User: The target is human abasic site processing protein HMCES: CGRTSCHLPRDVLTRACAYQDRRGQQRLPEWRDPDKYCPSYNKSPQSNSPVLLSRLHFEKDADSSERIIAPMRWGLVPSWFKESDPSKLQFNTTNCRSDTVMEKRSFKVPLGKGRRCVVLADGFYEWQRCQGTNQRQPYFIYFPQIKTEKSGSIGAADSPENWEKVWDNWRLLTMAGIFDCWEPPEGGDVLYSYTIITVDSCKGLSDIHHRMPAILDGEEAVSKWLDFGEVSTQEALKLIHPTENITFHAVSSVVNNSRNNTPECLAPV

The starting nanobody, with each chain numbered sequentially, is: EVQLVESGGRLVRTGGSLRLSCAASGLTFSSYAMGWFRQAPGKEREVVAAISRSGGSTWHADFVKGRFTISRDNAKNTVYLQMNSLKPEDTAVYYCAADFGYHLTEDAYDYWGQGTQVTVSS

Predicted complex (target, then binder):
Amino acid sequence: CGRTSCHLPRDVLTRACAYQDRRGQQRLPEWRDPDKYCPSYNKSPQSNSPVLLSRLHFEKDADSSERIIAPMRWGLVPSWFKESDPSKLQFNTTNCRSDTVMEKRSFKVPLGKGRRCVVLADGFYEWQRCQGTNQRQPYFIYFPQIKTEKSGSIGAADSPENWEKVWDNWRLLTMAGIFDCWEPPEGGDVLYSYTIITVDSCKGLSDIHHRMPAILDGEEAVSKWLDFGEVSTQEALKLIHPTENITFHAVSSVVNNSRNNTPECLAPV
Amino acid sequence: EVQLVESGGRLVRTGGSLRLSCAASGLTFSSYAMGWFRQAPGKEREVVAAISRSGGSTWHADFVKGRFTISRDNAKNTVYLQMNSLKPEDTAVYYCAADFGYHLTEDAYDYWGQGTQVTVSS
């Protein structure tokens, strides 16, 4: 998983993240660093995307079921990294395989500290290799949506009224992530960065790609993954598995160039 | 200044019972998950039991399941380990540990007590 869409305006995104705390009270997540949110139909590694994490990471007396939403850098920078420029990291931290997460120091250490997050997206892109050609067919992959007017209506969101009909009640994809906090050696703000945990693809996606992000399907799974005050690493890892509750459609090659940030990136073809 | 002080360790006969206590000061106790660990001579320290901040989640190692029970009293800033049906292999120094997160591994805990010796004779 190396490309996502996360294009909703901040207020729409925040409403889509409504949740219940452990007492059953309806809440919206509180933003940190909202000015770093950069919505786009075409997010790539090293860019910032919003994640959910427990308020307990920021406030010692906080209820661990309360959620913060914050933009973080895609591509985990380990806390022990010594260079001044995160782009000099010599290994790929865009994704973390579930079957080796407890063997890789870059992921094991933050995970053991309870640094679990939920990575938010409209959905993600994958490229299917077609037999006998060098061409690859991109697909947009997302949760099934209740009351989408039609599967193809995504492509008709050119006007505010049509956009709202598709996106105002969109169910965001919720992926399991691990984050870490890096203090630049020359000083400055702490860098928060994340990796997306991957698993073997479910049967429904296996013809597109052999790996998929670990998707947290439903509020119970999301709450347990986030709540490091009540849920241990060992219990949280039981949430990491493929899901068949996923849908997709083919999209045009416009998305191939990561500089293209238009609705055409995710429009069905 | 965080301090965790274990007490209650002593010599006990096989089959006996013992309750360990860990009193916490210098922290907001209800904000911390707690764990009990033990270390026998020449062996690595191992997790015995853990309890979440609220007490709503508890975990016990298989080698003590059914015999040991972790509990907490947030009003007294104290975590307990009730140890029943003690065996000679339970002989060890027992430590309590605290962290904001609910963990089952020793390297995740920020604060540690000095330990209390439990000796089980045949």

Advisor: Every structure and binding outcome discussed here is computed, not measured.

User: What is the expected effect of the binder edits p.Asp99Ser and p.Ala108Glu?

Advisor: Essentially none is expected, so the starting design remains the incumbent, the best so far and the base for the next mutant. In CDR3, neither residue at 99 holds a steady contact, while Glu108 rests against target Gly112, which alanine only grazes.

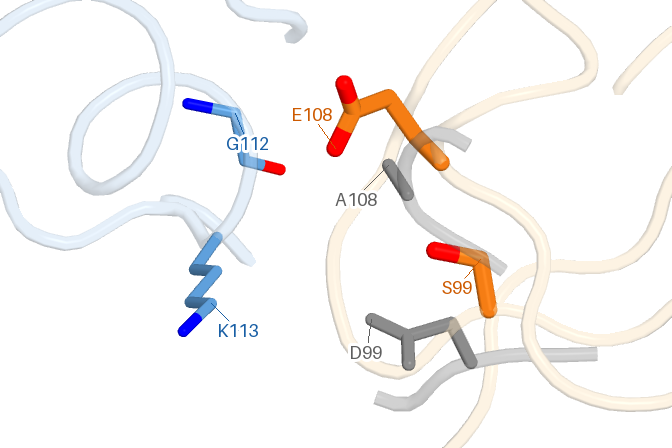
Edits p.Asp99Ser and p.Ala108Glu with target Gly112 and Lys113, showing old side chains in gray, new ones in orange and target residues in blue. Dashes in these pictures mark polar contacts in a single prediction; the text counts only contacts that most of the models share.

User: Is the mutant with p.Thr28Tyr and p.Ser52His worse than the incumbent?

Advisor: Yes, it is predicted to be worse. Thr28 in CDR1 only brushes target Asp61, but Ser52 in CDR2 hydrogen-bonds to target Glu230. Histidine may be too bulky there, though the mutant cannot be placed reliably and neither edit is isolated.

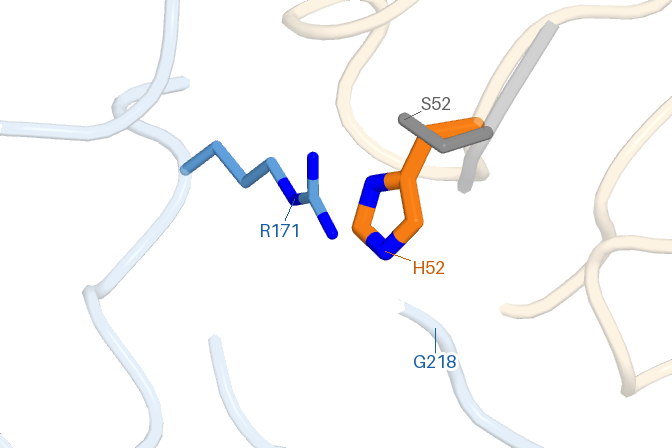
Edit p.Ser52His, with the old binder laid onto the new pose, beside target Arg171 and Gly218.

User: Before I order p.Phe100Trp with p.His103Ser, do they hurt binding?

Advisor: No, they are modelled as neutral. In CDR3, Phe100 lies against target Lys60, and the larger tryptophan also reaches Leu56 and Phe228. Ser103 touches target Gly112 but loses histidine's hydrogen bond to it and contact with Lys113. Gains and losses may cancel, and the incumbent stays.

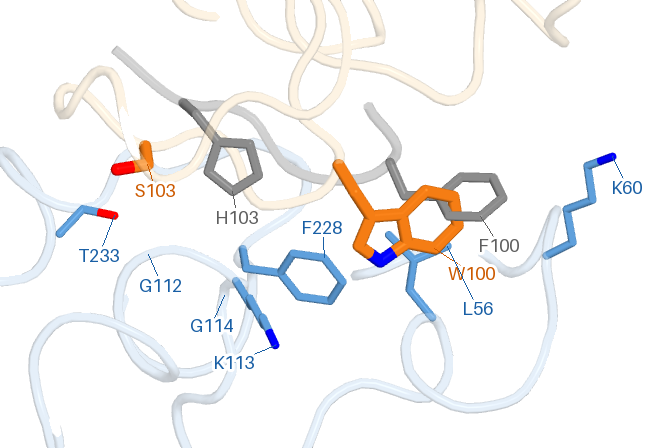
Edits p.Phe100Trp and p.His103Ser with target Leu56, Lys60, Gly112, Lys113 and Phe228.

User: What should p.Asp99Thr do to binding?

Advisor: It is expected to make little difference and is not kept. Like aspartate, threonine finds no lasting partner on the target, although other contacts shift.

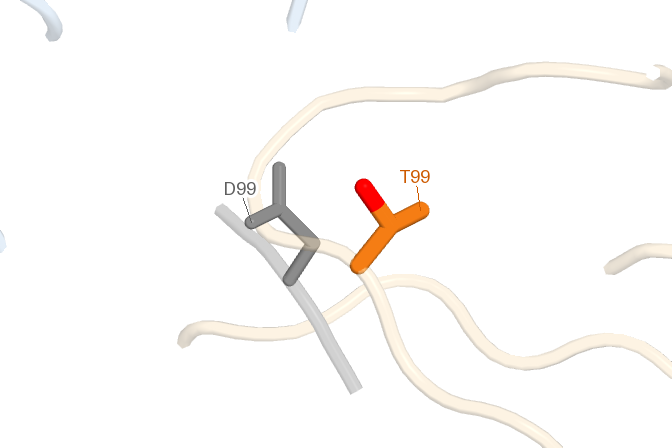
Edit p.Asp99Thr, with no target residue close enough to draw.

User: Is p.Asp99Ser with p.Leu104Phe worse than the incumbent?

Advisor: No, it is predicted to be better, and both edits carry forward. Ser99 still makes no steady contact, and Phe104 in CDR3 meets target Ser232 and Gln234 as leucine does. Nearby, binder Tyr102 gains a backbone hydrogen bond with target Thr233, but other bonds vanish, so the contacts do not clearly explain the gain.

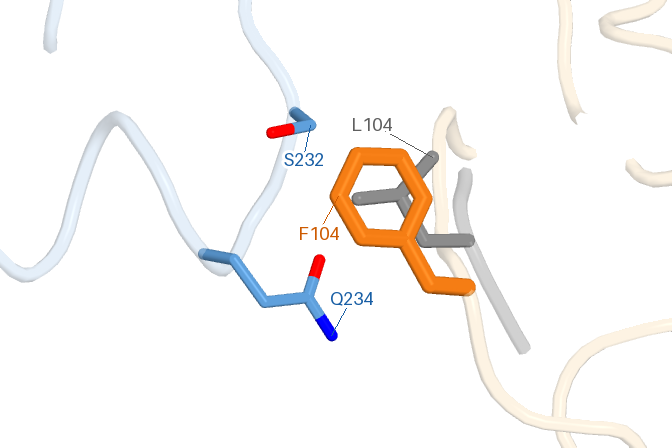
Edit p.Leu104Phe with target Ser232 and Gln234.

User: Would p.Ser52Tyr, p.Ser54Trp, p.Phe100Tyr and p.Phe104Leu together hurt binding?

Advisor: Yes, predicted binding suffers greatly, and no dependable pose emerges. The incumbent's Ser52 and Ser54 both hydrogen-bond to target Glu230. Large rings plausibly crowd out this close fit of small hydroxyls around a carboxylate, though the four edits cannot be separated.

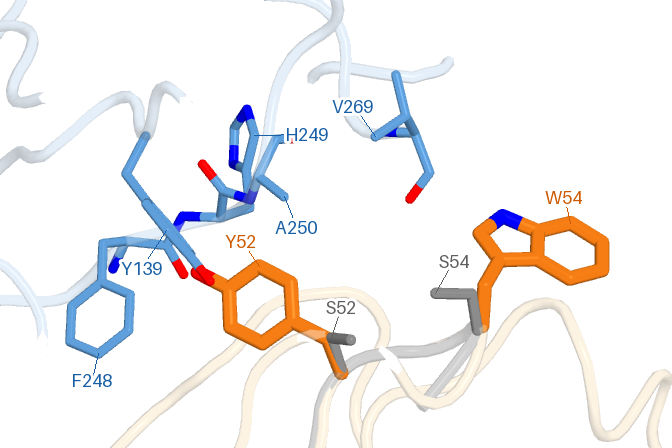
Edits p.Ser52Tyr and p.Ser54Trp, with the old binder laid onto the new pose, beside target Tyr139, Phe248 and His249.

User: What is the expected effect of p.Phe104Leu with p.Glu106Pro?

Advisor: Binding is expected to diminish sharply, so the incumbent stands. Glu106 in CDR3 has no steady target contact to lose, and the mutant's placement is uncertain. Since the starting design accommodates Leu104, the likelier cause is proline restricting the loop's backbone.

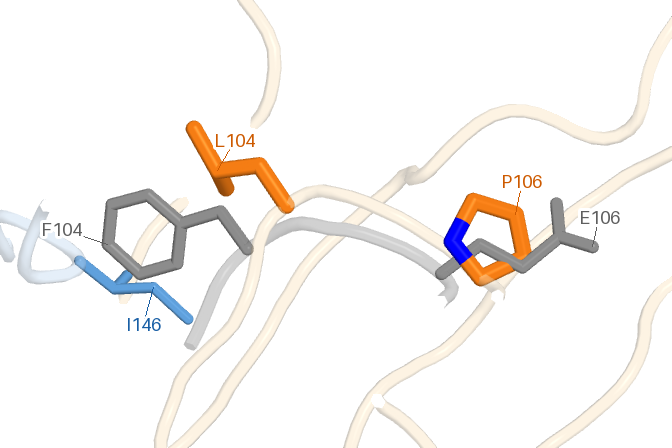
Edits p.Phe104Leu and p.Glu106Pro, with the old binder laid onto the new pose, beside target Ile146.

User: Is p.Phe104Leu with p.Ala108Ser worse than the incumbent?

Advisor: No, they are computed to be comparable, and neither edit is kept. Leu104 trades packing against target Ser232 for a backbone hydrogen bond to Gln234, while Ser108, like alanine, skims target Gly112. A ring at binder position 104 therefore seems dispensable.

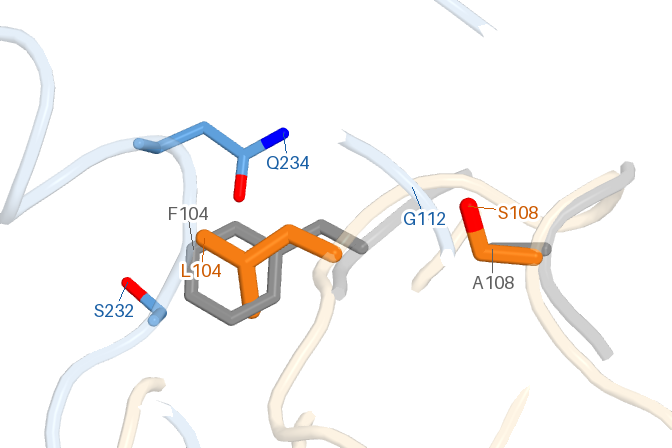
Edits p.Phe104Leu and p.Ala108Ser with target Gly112, Ser232 and Gln234.

User: Before I order p.Thr28Lys, p.Ser30Asn, p.Ser99Asn, p.Gly101Ala and p.Phe104Leu together, do they hurt binding?

Advisor: No, they are predicted to help greatly, and this mutant becomes the incumbent. In CDR1, Lys28 turns a faint touch on target Asp61 into a salt bridge, while residue 30 still only grazes it. Asn99 reaches the backbone of target Gly112 with a hydrogen bond that serine lacks. Ala101 settles against target Lys113 and Phe228, which glycine hardly meets, and Leu104 again bonds through its backbone to target Gln234. Charge pairing, a longer hydrogen-bond donor and a gap-filling methyl could each contribute, but none can be singled out.

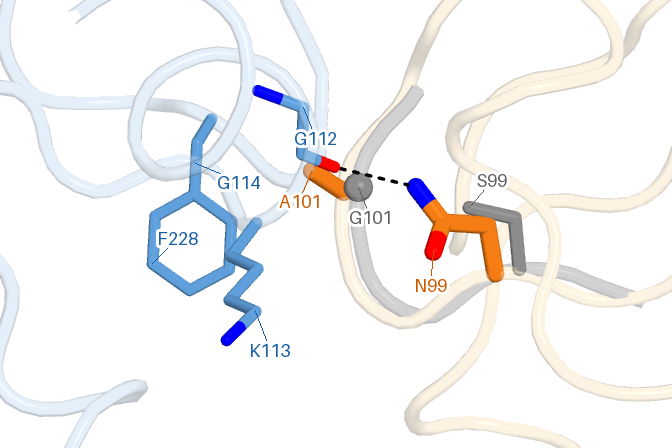
Edits p.Gly101Ala and p.Ser99Asn with target Gly112, Lys113, Gly114 and Phe228.

User: What should p.Asn30Gly, p.Phe100Tyr and p.Thr105Asp do?

Advisor: No real effect is expected, so the incumbent stays. Tyr100 keeps phenylalanine's packing with target Leu56 and Phe228, adds Lys60 and hydrogen-bonds to the Leu56 backbone. Gly30 loses a slight touch on target Asp61, and Asp105 in CDR3 remains marginal, like threonine. Contacts lost elsewhere may offset tyrosine's additions.

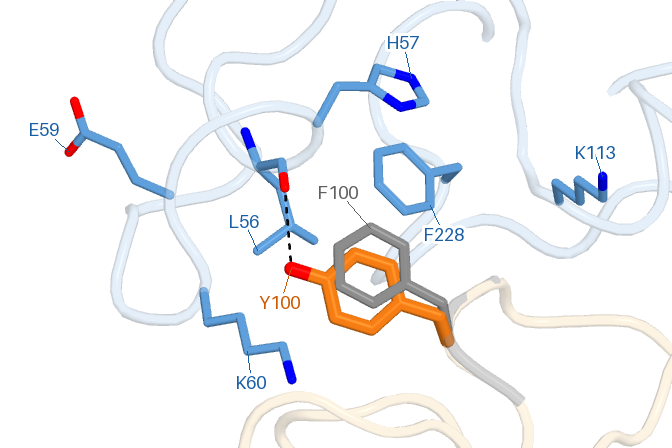
Edit p.Phe100Tyr with target Leu56, Lys60 and Phe228.

User: Is the mutant with p.Lys28Thr, p.Asn30Arg and p.Thr105Glu worse?

Advisor: No, it is predicted to be comparable and is not adopted. Thr28 gives up the salt bridge to target Asp61, but Arg30 forms one, suggesting that either position can supply the positive charge. Glu105 also pairs with target Lys108, without evident net benefit.

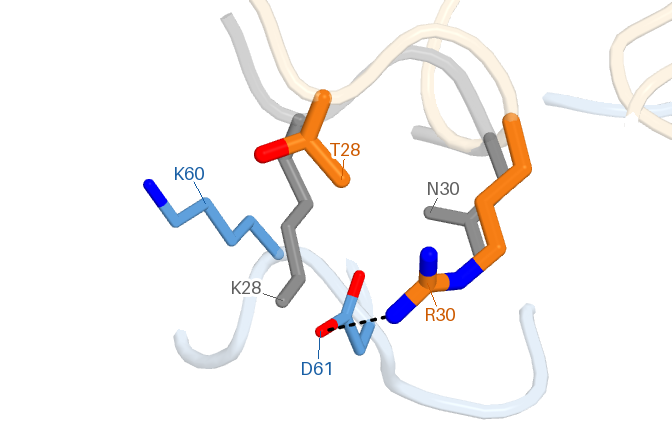
Edits p.Lys28Thr and p.Asn30Arg with target Lys60 and Asp61.

User: Does p.Phe100Tyr with p.Asp110Glu hurt binding?

Advisor: No, the pair helps slightly in the predictions, giving a new incumbent. Tyrosine again adds contact with target Lys60 and a hydrogen bond to the Leu56 backbone, while CDR3 residue 110 has no steady contact either way. The added hydroxyl is a plausible cause, but it is never tested alone.

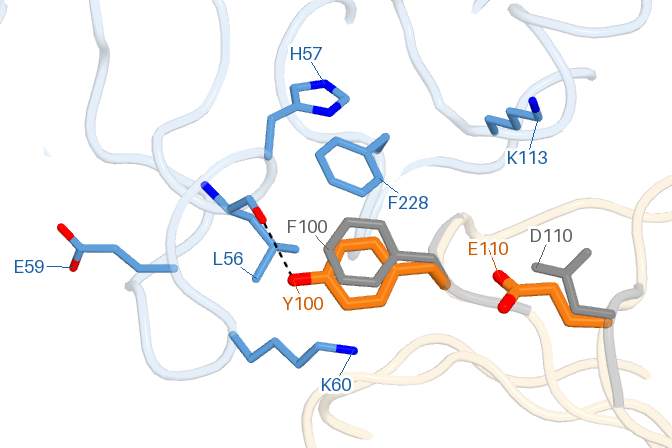
Edits p.Phe100Tyr and p.Asp110Glu with target Leu56, Lys60 and Phe228.

User: What is the expected effect of p.Arg53Asp?

Advisor: It is expected to diminish binding greatly and is dropped. Arg53 in CDR2 lies against target Leu56 and Gly229 and hydrogen-bonds to the backbones of Lys60, Ala62 and Gly229. The short aspartate loses that network and puts negative charge near target Glu230, so lost reach and repulsion probably both matter.

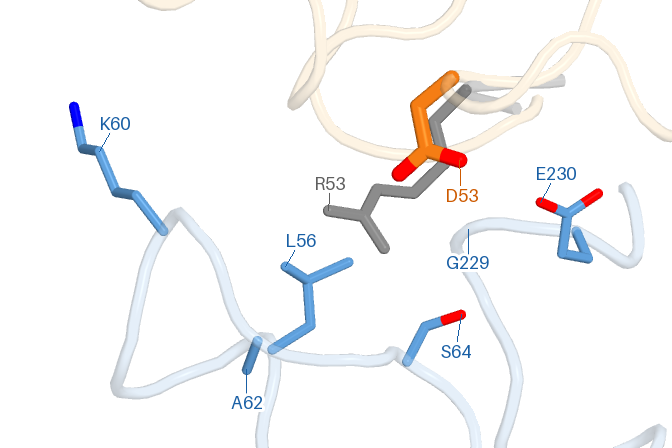
Edit p.Arg53Asp with target Leu56, Lys60, Ala62, Gly229 and Glu230.

User: Is p.Lys28Thr with p.Glu110Asp worse than the incumbent?

Advisor: Yes, it is predicted to be slightly worse. Thr28 merely brushes target Lys60, and this time no Arg30 on the binder replaces the salt bridge to target Asp61. That loss is the likelier cause, since binder residue 110 still has no steady contact.

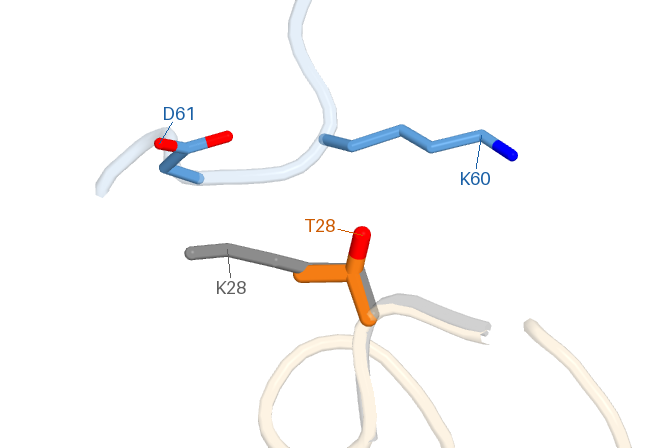
Edit p.Lys28Thr with target Lys60 and Asp61.

User: Which design is best overall?

Advisor: The incumbent, carrying p.Thr28Lys, p.Ser30Asn, p.Asp99Asn, p.Phe100Tyr, p.Gly101Ala and p.Asp110Glu, is predicted to bind far better than the start, with a confidently modelled interface. Its sequence is: EVQLVESGGRLVRTGGSLRLSCAASGLKFNSYAMGWFRQAPGKEREVVAAISRSGGSTWHADFVKGRFTISRDNAKNTVYLQMNSLKPEDTAVYYCAANYAYHLTEDAYEYWGQGTQVTVSS

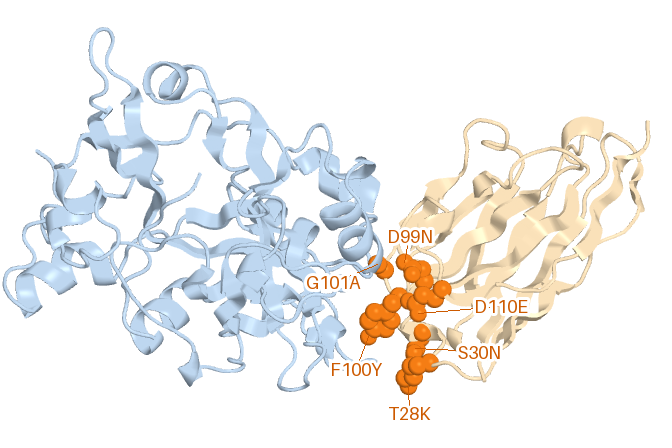
The final complex, with the target pale blue, the binder pale orange and side chains that differ from the start as orange spheres.

User: What does this target want from a binder?

Advisor: In CDR1, the predictions favor a positive side chain at 28 or 30, facing target Asp61. In CDR2, they favor small hydroxyls at 52 and 54 around target Glu230, with the long Arg53 reaching the target's backbone.

In CDR3, they favor a combination: Asn99 bonding to target Gly112, a ring at 100, perhaps best tyrosine, against target Leu56 and Phe228, and a small Ala101 beside target Lys113. Binder Tyr102, His103 and a hydrophobic residue at 104 line the target from Phe228 to Gln234.

They argue against aspartate at binder position 53 and, less certainly because those edits come in groups, bulky rings at 52 and 54 or proline at 106.